# Side-chain replacements in a nanobody against a YtkA-like domain

The target is a YtkA-like domain-containing protein from Rhodospirillales.

Target sequence: MRLKLMAVMSMVVGLGAASSTALADPRDYRFEAVDSQVAVSSTATVAVRLIHLPDGKPVAGAILFQPRMEMPMGNMAPMPTKVAPNTPDGKGIYPFTADIGMAGPWTLTVSAKVQGEATTISGSVPFVAAAAAHSSADHKH

Starting nanobody, numbered sequentially along the chain: QVQLQESGGGLVQAGGSLRLSCAASGSISSDYWTTWYRQAPGKQREWVATMMSDGRIIYASSVEGRFTLSRDNAKNTVYLQMNSLKPEDTAVYYCNLFDDNKNYWGQGTQVTVSS

Predicted starting complex, target first:
Amino acid sequence: MRLKLMAVMSMVVGLGAASSTALADPRDYRFEAVDSQVAVSSTATVAVRLIHLPDGKPVAGAILFQPRMEMPMGNMAPMPTKVAPNTPDGKGIYPFTADIGMAGPWTLTVSAKVQGEATTISGSVPFVAAAAAHSSADHKH
Amino acid sequence: QVQLQESGGGLVQAGGSLRLSCAASGSISSDYWTTWYRQAPGKQREWVATMMSDGRIIYASSVEGRFTLSRDNAKNTVYLQMNSLKPEDTAVYYCNLFDDNKNYWGQGTQVTVSS
Repeated sequence: MRLKLMAVMSMVVGLGAASSTALADPRDYRFEAVDSQVAVSSTATVAVRLIHLPDGKPVAGAILFQPRMEMPMGNMAPMPTKVAPNTPDGKGIYPFTADIGMAGPWTLTVSAKVQGEATTISGSVPFVAAAAAHSSADHKH
Repeated sequence: QVQLQESGGGLVQAGGSLRLSCAASGSISSDYWTTWYRQAPGKQREWVATMMSDGRIIYASSVEGRFTLSRDNAKNTVYLQMNSLKPEDTAVYYCNLFDDNKNYWGQGTQVTVSS
């Protein structure tokens, strides 16, 4: 208890360094794909982790919002598709269901609110969709 | 500020080969993704191939077995080797890099395959 008060007073003494509220740095977080290769499917699963870079650990309990799933098209407008969040696993995996109608590259753009952070974290995660034409390939015989 | 320059396009007879290059200038990481697209006159832009940062490559079915994507990280350059070219491969070819949450695009290079 009293060590926290001493740390706060130390921040006050250090006024020459910054306007020192302890601000979250959005550069301390990165979204990454659970698997960068996804299926062509109207109900494809697309999943990310949110990583806290200073300790390398996944962030559980974030609220992810405003997902956008788009195929980049260069000088033309990106081709968007439907995407919706599913229930997180509670261990730092955040799944989405997306309508991936075409093979090729797709980008998920998403925002997160992290407990104890004032700043919204945003990022884009690349995926590549491949046609999964062979159900018998999963039988390994 | 990353800039991409495609090169290696030209006129070739059906059955011939071309090698396209995409050179990146500026600061990029070693973990970028590379994609080639193409666009024929009056058609929508079509995906050709993608190399992920881990080196896995996925090709569109129309080019699989004929085109080979590669990269030289020391030169920040990616290559598209195009063999057994067909008239339907005629298009402007665009390279894309995805690095650090940003997409970068080249201006394109023309490939014309005569029958």

All structures and binding outcomes here are computed predictions, not measurements.

## Step 1: Arg56 to Phe

Predicted affinity after Arg56 to Phe stands far below that of the starting design, our first template. In the binder's CDR2, Arg56 only grazes the target's Asp35, Ser36 and Gln37. The variant cannot be placed reliably, but a plausible inference is that this polar patch suits a flexible, charged side chain better than an aromatic ring.

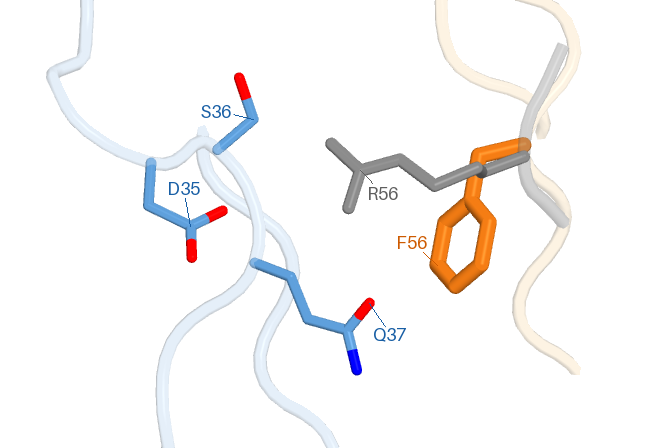
Arg56 to Phe, laid onto the earlier pose beside target Asp35, Ser36 and Gln37, with the old side chain gray, the new one orange and the target's residues blue. Each close-up shows one of several predicted models, with close polar atoms joined by dashes; the description keeps to bonds found in a majority of the models.

## Step 2: Phe98 to Ile

Applied to this binder, Phe98 to Ile is predicted to be detrimental to binding. Phe98, in CDR3, rests against the target's Ser124 and Pro126, whereas the Ile variant has no dependable pose. Aromatic rings stack well on proline, so a branched aliphatic side chain may be a poor substitute despite being hydrophobic.

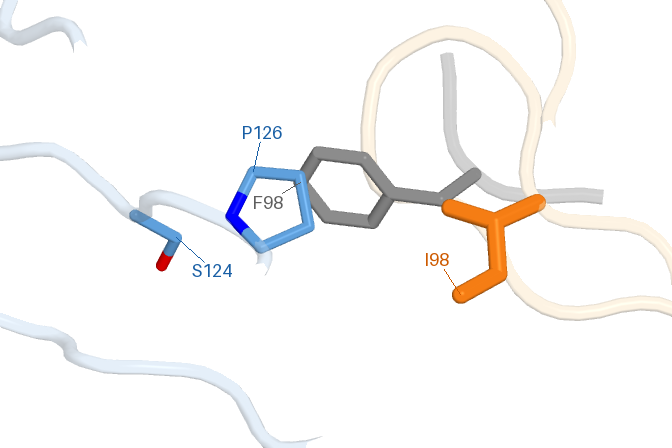
Phe98 to Ile, with target Ser124 and Pro126.

## Step 3: Trp33 to Met

By the model's reckoning, the Trp33 to Met variant is a weaker binder than the template. Trp33, in CDR1, spreads across the target's Ser36, Pro126, Phe127 and Val128. With Met, the binder's position becomes uncertain. The slimmer side chain probably gives up that broad surface and offers nothing in exchange.

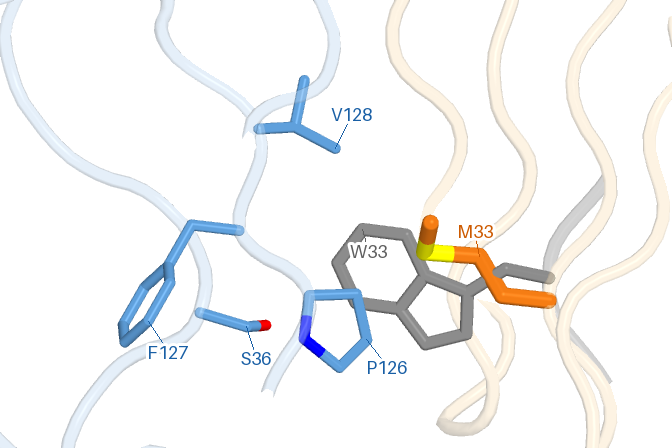
Trp33 to Met, with target Ser36, Pro126, Phe127 and Val128.

## Step 4: Met52 to Phe and Phe98 to Glu

If Met52 to Phe and Phe98 to Glu are made together, the binder is expected to bind much worse. In the template, Met52 in CDR2 touches the target's Val128, and Phe98 covers its Ser124 and Pro126. No credible complex emerges for the variant. A rigid ring might crowd the first site, and a charge might be costly at the second, but the effects cannot be separated.

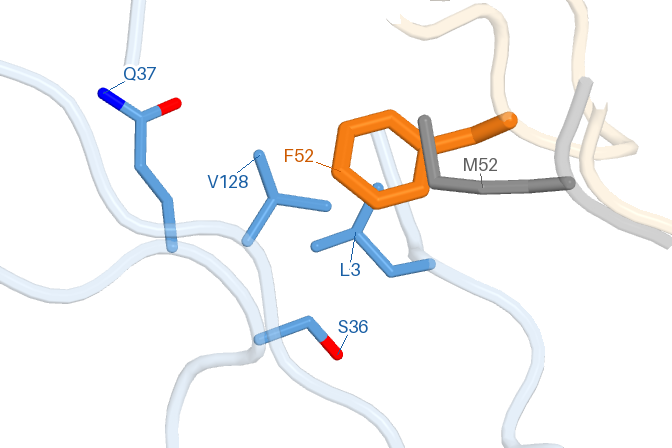
Met52 to Phe, with target Leu3, Ser36, Gln37 and Val128.

## Step 5: Phe98 to Gln

Due to Phe98 to Gln, the predicted interaction is severely undermined. The ring that lay against target Ser124 and Pro126 is gone, and the pose is unresolved. Gln fares worse here than Ile did, suggesting that the site favors nonpolar surface, preferably aromatic.

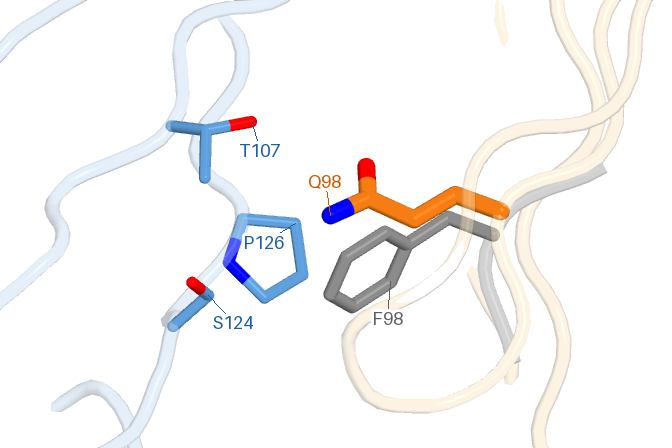
Phe98 to Gln, with target Thr107, Ser124 and Pro126.

## Step 6: Thr35 to Gln and Asn101 to Phe

Computed affinity after Thr35 to Gln and Asn101 to Phe falls far below the template's. Thr35, in CDR1, just brushes the target's Pro105, while Asn101, in CDR3, hydrogen-bonds to the backbone of its Ser124. The variant has no trustworthy placement. Phe lacks a polar side-chain group, and Gln needs more room than Thr, so either could be responsible.

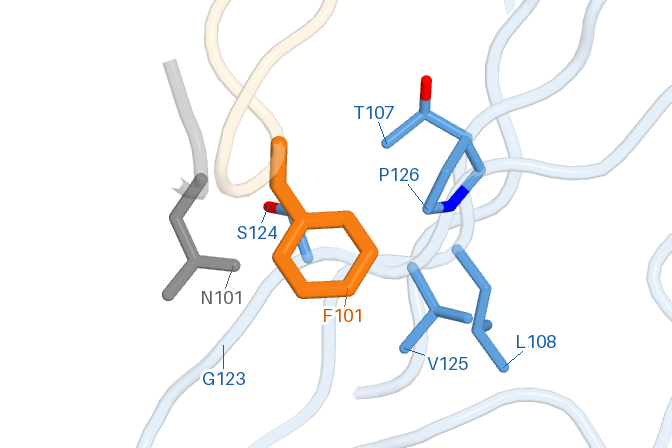
Asn101 to Phe, laid onto the earlier pose near target Thr107, Gly123, Ser124 and Pro126.

## Step 7: Arg56 to Lys

Arg56 to Lys is predicted to be beneficial for binding, and this variant becomes the template. Where Arg only skimmed the target's Asp35, Ser36 and Gln37, Lys hydrogen-bonds to Gln37. It keeps the charge that Phe removed, and its compact amino group may fit the patch more easily than Arg's broad tip. The gain comes even though binder Tyr37 and Arg45 lose their hydrogen bonds to the backbone of target Pro72 and Met73, respectively.

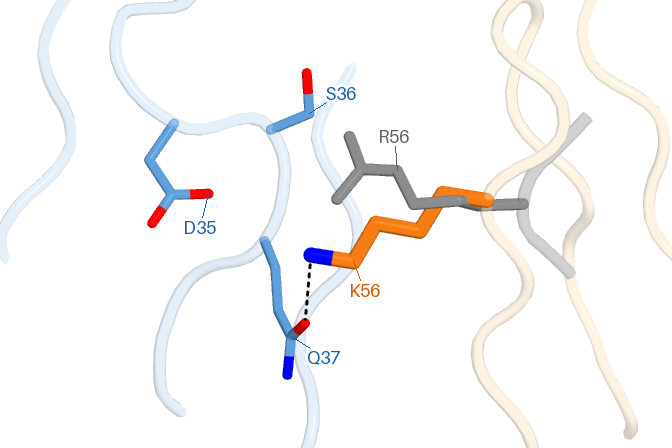
Arg56 to Lys, with target Asp35, Ser36 and Gln37.

## Step 8: Tyr59 to Glu

The model rates the Tyr59 to Glu variant a weaker binder than the template, so Tyr stays. Neither side chain at this CDR2 position makes lasting contact with the target, and the contacts do not explain the loss.

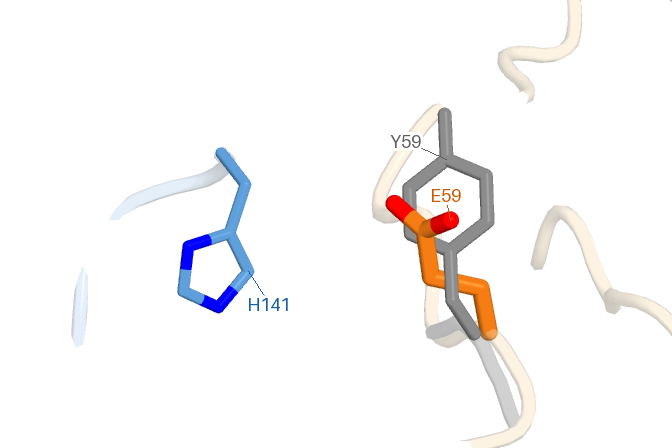
Tyr59 to Glu, with target His141.

## Step 9: Trp33 to Arg

With Trp33 to Arg, the binder is expected to bind better, and the replacement joins Lys56 in the template. Trp lay across the target's Ser36, Pro126, Phe127 and Val128. Arg lies against Pro105 and Pro126, and hydrogen-bonds to Thr107 and to the backbone of Trp106 and Phe127. Its long stem supplies packing while its tip reaches polar groups on neighboring strands, a combination that Met cannot offer and that probably accounts for the gain.

The pose also shifts. Binder Tyr37 regains its hydrogen bond to the target's Pro72 backbone, and Met52 meets target Pro126 and Phe127. Meanwhile, binder Lys56 and Ile58 let go of target Gln37, and Trp47 leaves target Val128.

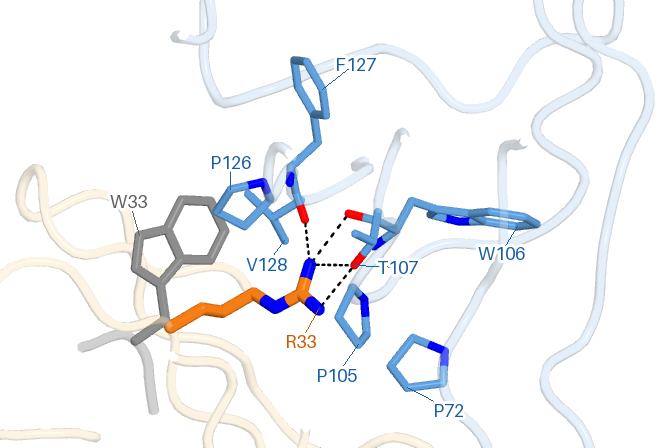
Trp33 to Arg, with target Pro105, Trp106, Thr107, Pro126, Phe127 and Val128.

## Step 10: Thr35 to Asn

Thr35 to Asn weakens the modelled interaction and is not kept. Both side chains sit against the target's Pro105. Elsewhere, binder Arg45 picks up target Gly74 and Asn75, while binder Trp105 loses target Met73. Thr's methyl group may suit the proline better than an amide does, which would also fit the paired Gln result, though the contacts do not settle it.

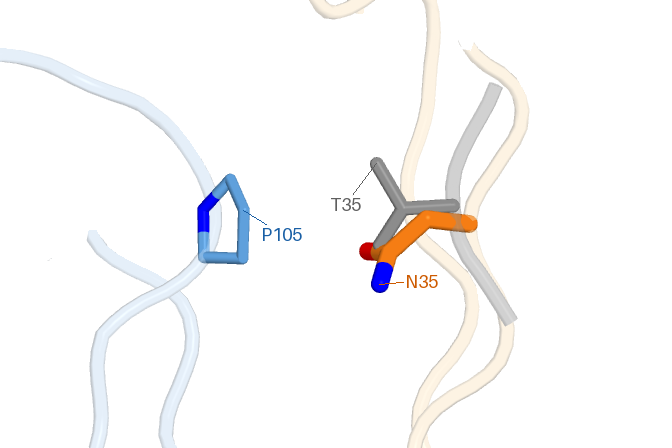
Thr35 to Asn, with target Pro105.

## Step 11: Arg33 to His and Thr50 to Leu

Predicted affinity after Arg33 to His and Thr50 to Leu is far lower than the template's, and the pose becomes unreliable. His is probably too short to reproduce Arg's hydrogen bonds to target Trp106, Thr107 and Phe127. Leu adds bulk in CDR2, where Thr50 already meets target Val128. Neither replacement can be blamed alone.

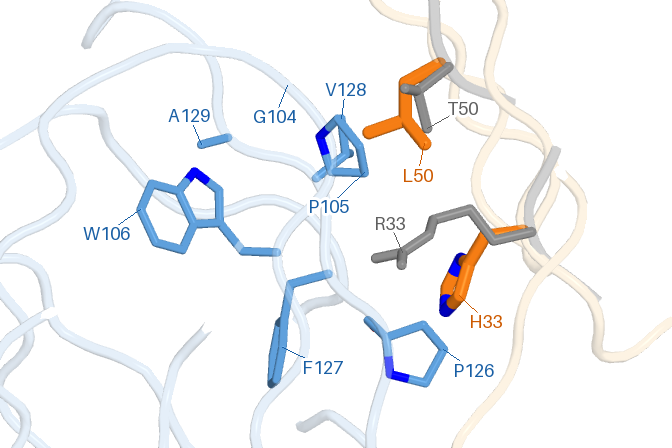
Arg33 to His and Thr50 to Leu, laid onto the earlier pose near target Pro105, Trp106, Pro126, Phe127 and Val128.

## Step 12: Ile58 to Lys and Asn101 to Tyr

Applied together, Ile58 to Lys and Asn101 to Tyr are predicted to be highly detrimental. Ile58, in CDR2, contacts the target's Val128 and Ala130, and Asn101 sits against its Ser124, bonding to the backbone. The variant finds no convincing position. A charge on the nonpolar patch or a bulky ring beside the strand could each explain this.

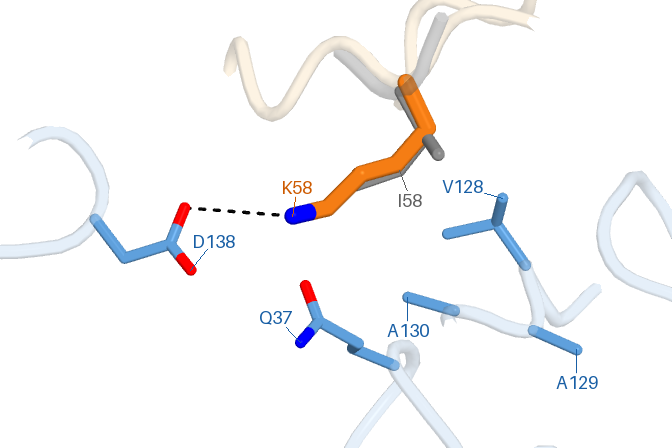
Ile58 to Lys, with target Gln37, Val128, Ala129, Ala130 and Asp138.

## Step 13: Asn103 to Tyr

By the model's estimate, the Asn103 to Tyr variant is a much weaker binder than the template. Asn103, in CDR3, hardly reaches the target's Pro72, whereas Tyr presses against it and hydrogen-bonds to target Thr107. However, binder Asn101 loses its packing with target Ser124, and binder Trp105 parts from target Met73. The ring may make its own contacts at the expense of the surrounding fit.

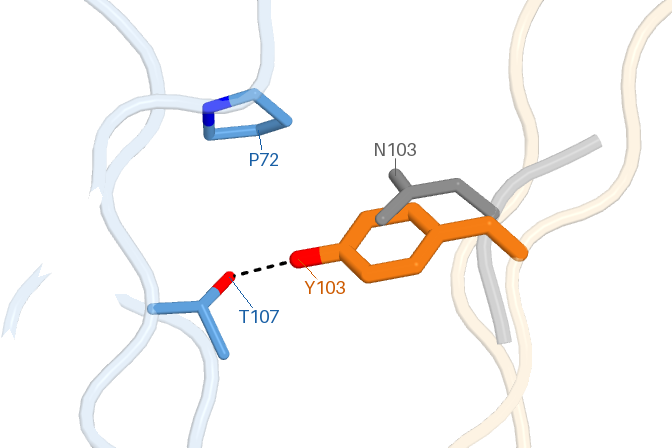
Asn103 to Tyr, with target Pro72 and Thr107.

## Step 14: Ile58 to Val and Asn101 to Glu

If Ile58 to Val and Asn101 to Glu are both made, the binder is predicted to bind better, and both enter the template. Val keeps Ile's contacts with target Val128 and Ala130 and adds Ala129. Glu preserves the hydrogen bond to the target's Ser124 backbone and extends the packing to Gly123.

The pose shifts, and the binder's framework engages target Asn75 through a hydrogen bond from Gln39 and packing by Arg45. Binder Phe98 loses target Ser124, and binder Trp105 loses target Met73. A smaller hydrophobic residue and a longer polar one may let the binder seat more closely, but the credit belongs to the pair.

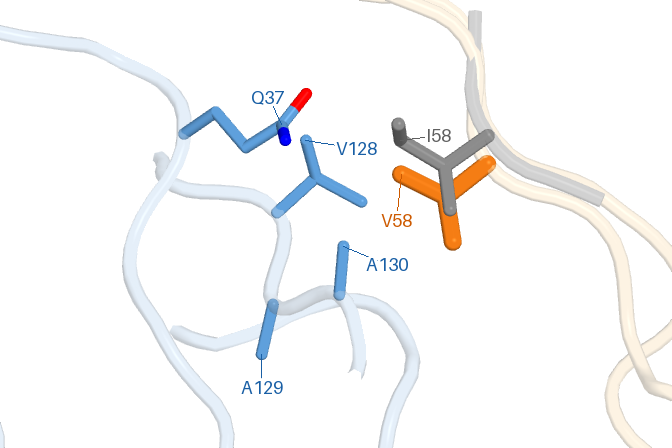
Ile58 to Val, with target Gln37, Val128, Ala129 and Ala130.

## Step 15: Arg33 to Phe

Due to Arg33 to Phe, the computed interaction is greatly weakened. Phe touches target Pro126 and Phe127 but loses Pro105 and all of Arg's hydrogen bonds. As the pose shifts, binder Tyr37, Met52 and Phe98 gain contact with target Pro105, Gln37 and Ser124, respectively. However, Met52 leaves target Pro126, and binder Gln39 and Arg45 release target Asn75. The added packing apparently cannot make up for the lost polar anchor.

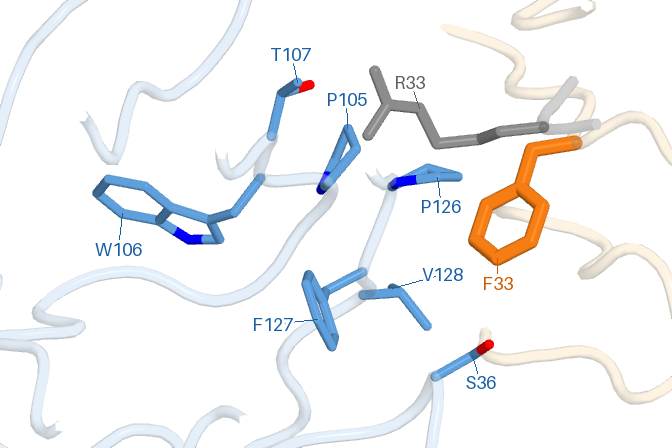
Arg33 to Phe, with target Pro105, Trp106, Thr107, Pro126 and Phe127.

## Step 16: Asp100 to Thr

Modelled affinity after Asp100 to Thr stands about level with that of the template, which keeps Asp. Neither residue at this CDR3 position holds a persistent contact with the target, which may explain the tolerance. Binder Tyr37 loses its hydrogen bond to the target's Pro72 backbone without evident cost.

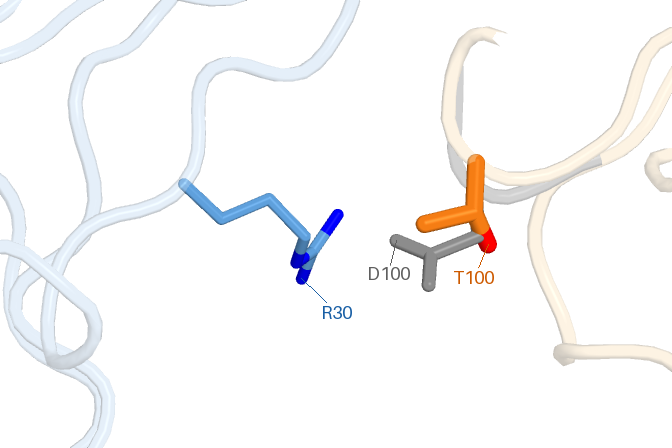
Asp100 to Thr, with target Arg30.

## Step 17: Arg33 to Ile

Arg33 to Ile is predicted to be very damaging to binding. Of Arg's target partners, Ile retains only Pro126, and it has no polar tip to reach Trp106, Thr107 or Phe127. Binder Gln39 and Arg45 again lose target Asn75. As with Met and Phe, nonpolar contact alone seems insufficient here.

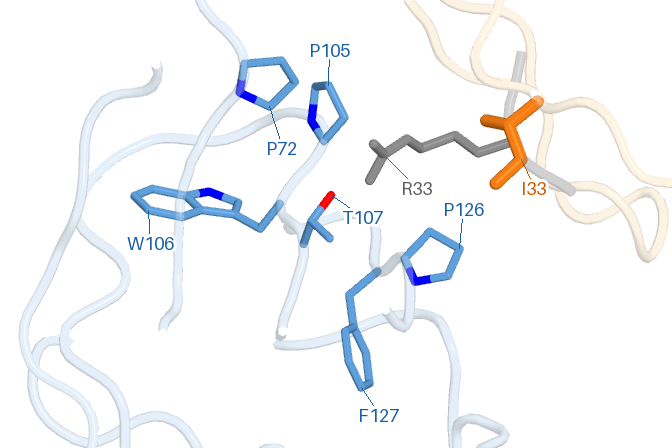
Arg33 to Ile, with target Pro72, Pro105, Trp106, Thr107, Pro126 and Phe127.

## The resulting design

The best design is the template from step 14, carrying Trp33 to Arg, Arg56 to Lys, Ile58 to Val and Asn101 to Glu. It is predicted to bind far better than the starting nanobody, and its interface is modelled with confidence.

Final sequence: QVQLQESGGGLVQAGGSLRLSCAASGSISSDYRTTWYRQAPGKQREWVATMMSDGKIVYASSVEGRFTLSRDNAKNTVYLQMNSLKPEDTAVYYCNLFDDEKNYWGQGTQVTVSS

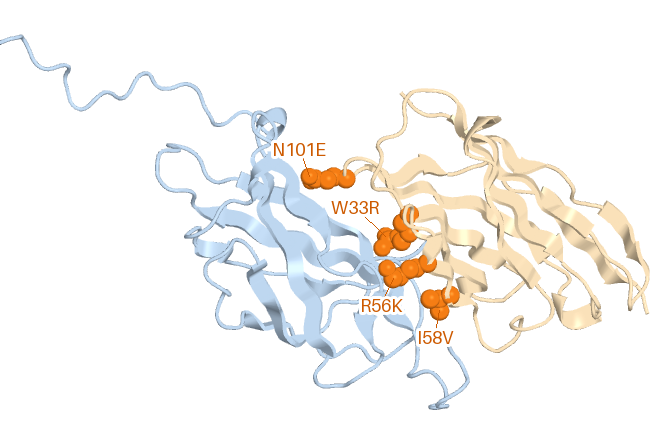
The whole final complex, with the target pale blue, the binder pale orange and the side chains that differ from the start as orange spheres.

## What this target wants from a binder

The predictions favor a binder that covers the target's strand from Gly123 to Ala130 and the neighboring Pro105 to Thr107. The clearest preference is for Arg at binder position 33, combining proline packing with hydrogen bonds to target Trp106, Thr107 and Phe127. Position 98 favors Phe, which ends up against target Thr107 and Pro126. Position 56 favors Lys, which in the final model forms a salt bridge with target Asp35, while nearby binder Asp54 hydrogen-bonds to target Ser36.

Modest side chains seem to suit the area around target Val128, where binder Thr50, Met52 and Val58 gather, and polar Glu101 suits the backbone of target Ser124. Support for Val58 and Glu101 comes only from their joint replacement. The binder's framework completes the interface: Trp47 covers target Ala103 to Pro105, and Tyr37, Gln39, Arg45 and Trp105 hold the target's loop from Pro72 to Asn75.

The predictions argue against purely nonpolar residues at binder position 33, loss of the ring at 98, Phe at 56, Asn at 35, Glu at 59 and Tyr at 103. Aromatic residues at 101 and Lys at 58 are also suspect, though they appear only in pairs. A new contact is worth judging by what it does to the rest of the interface.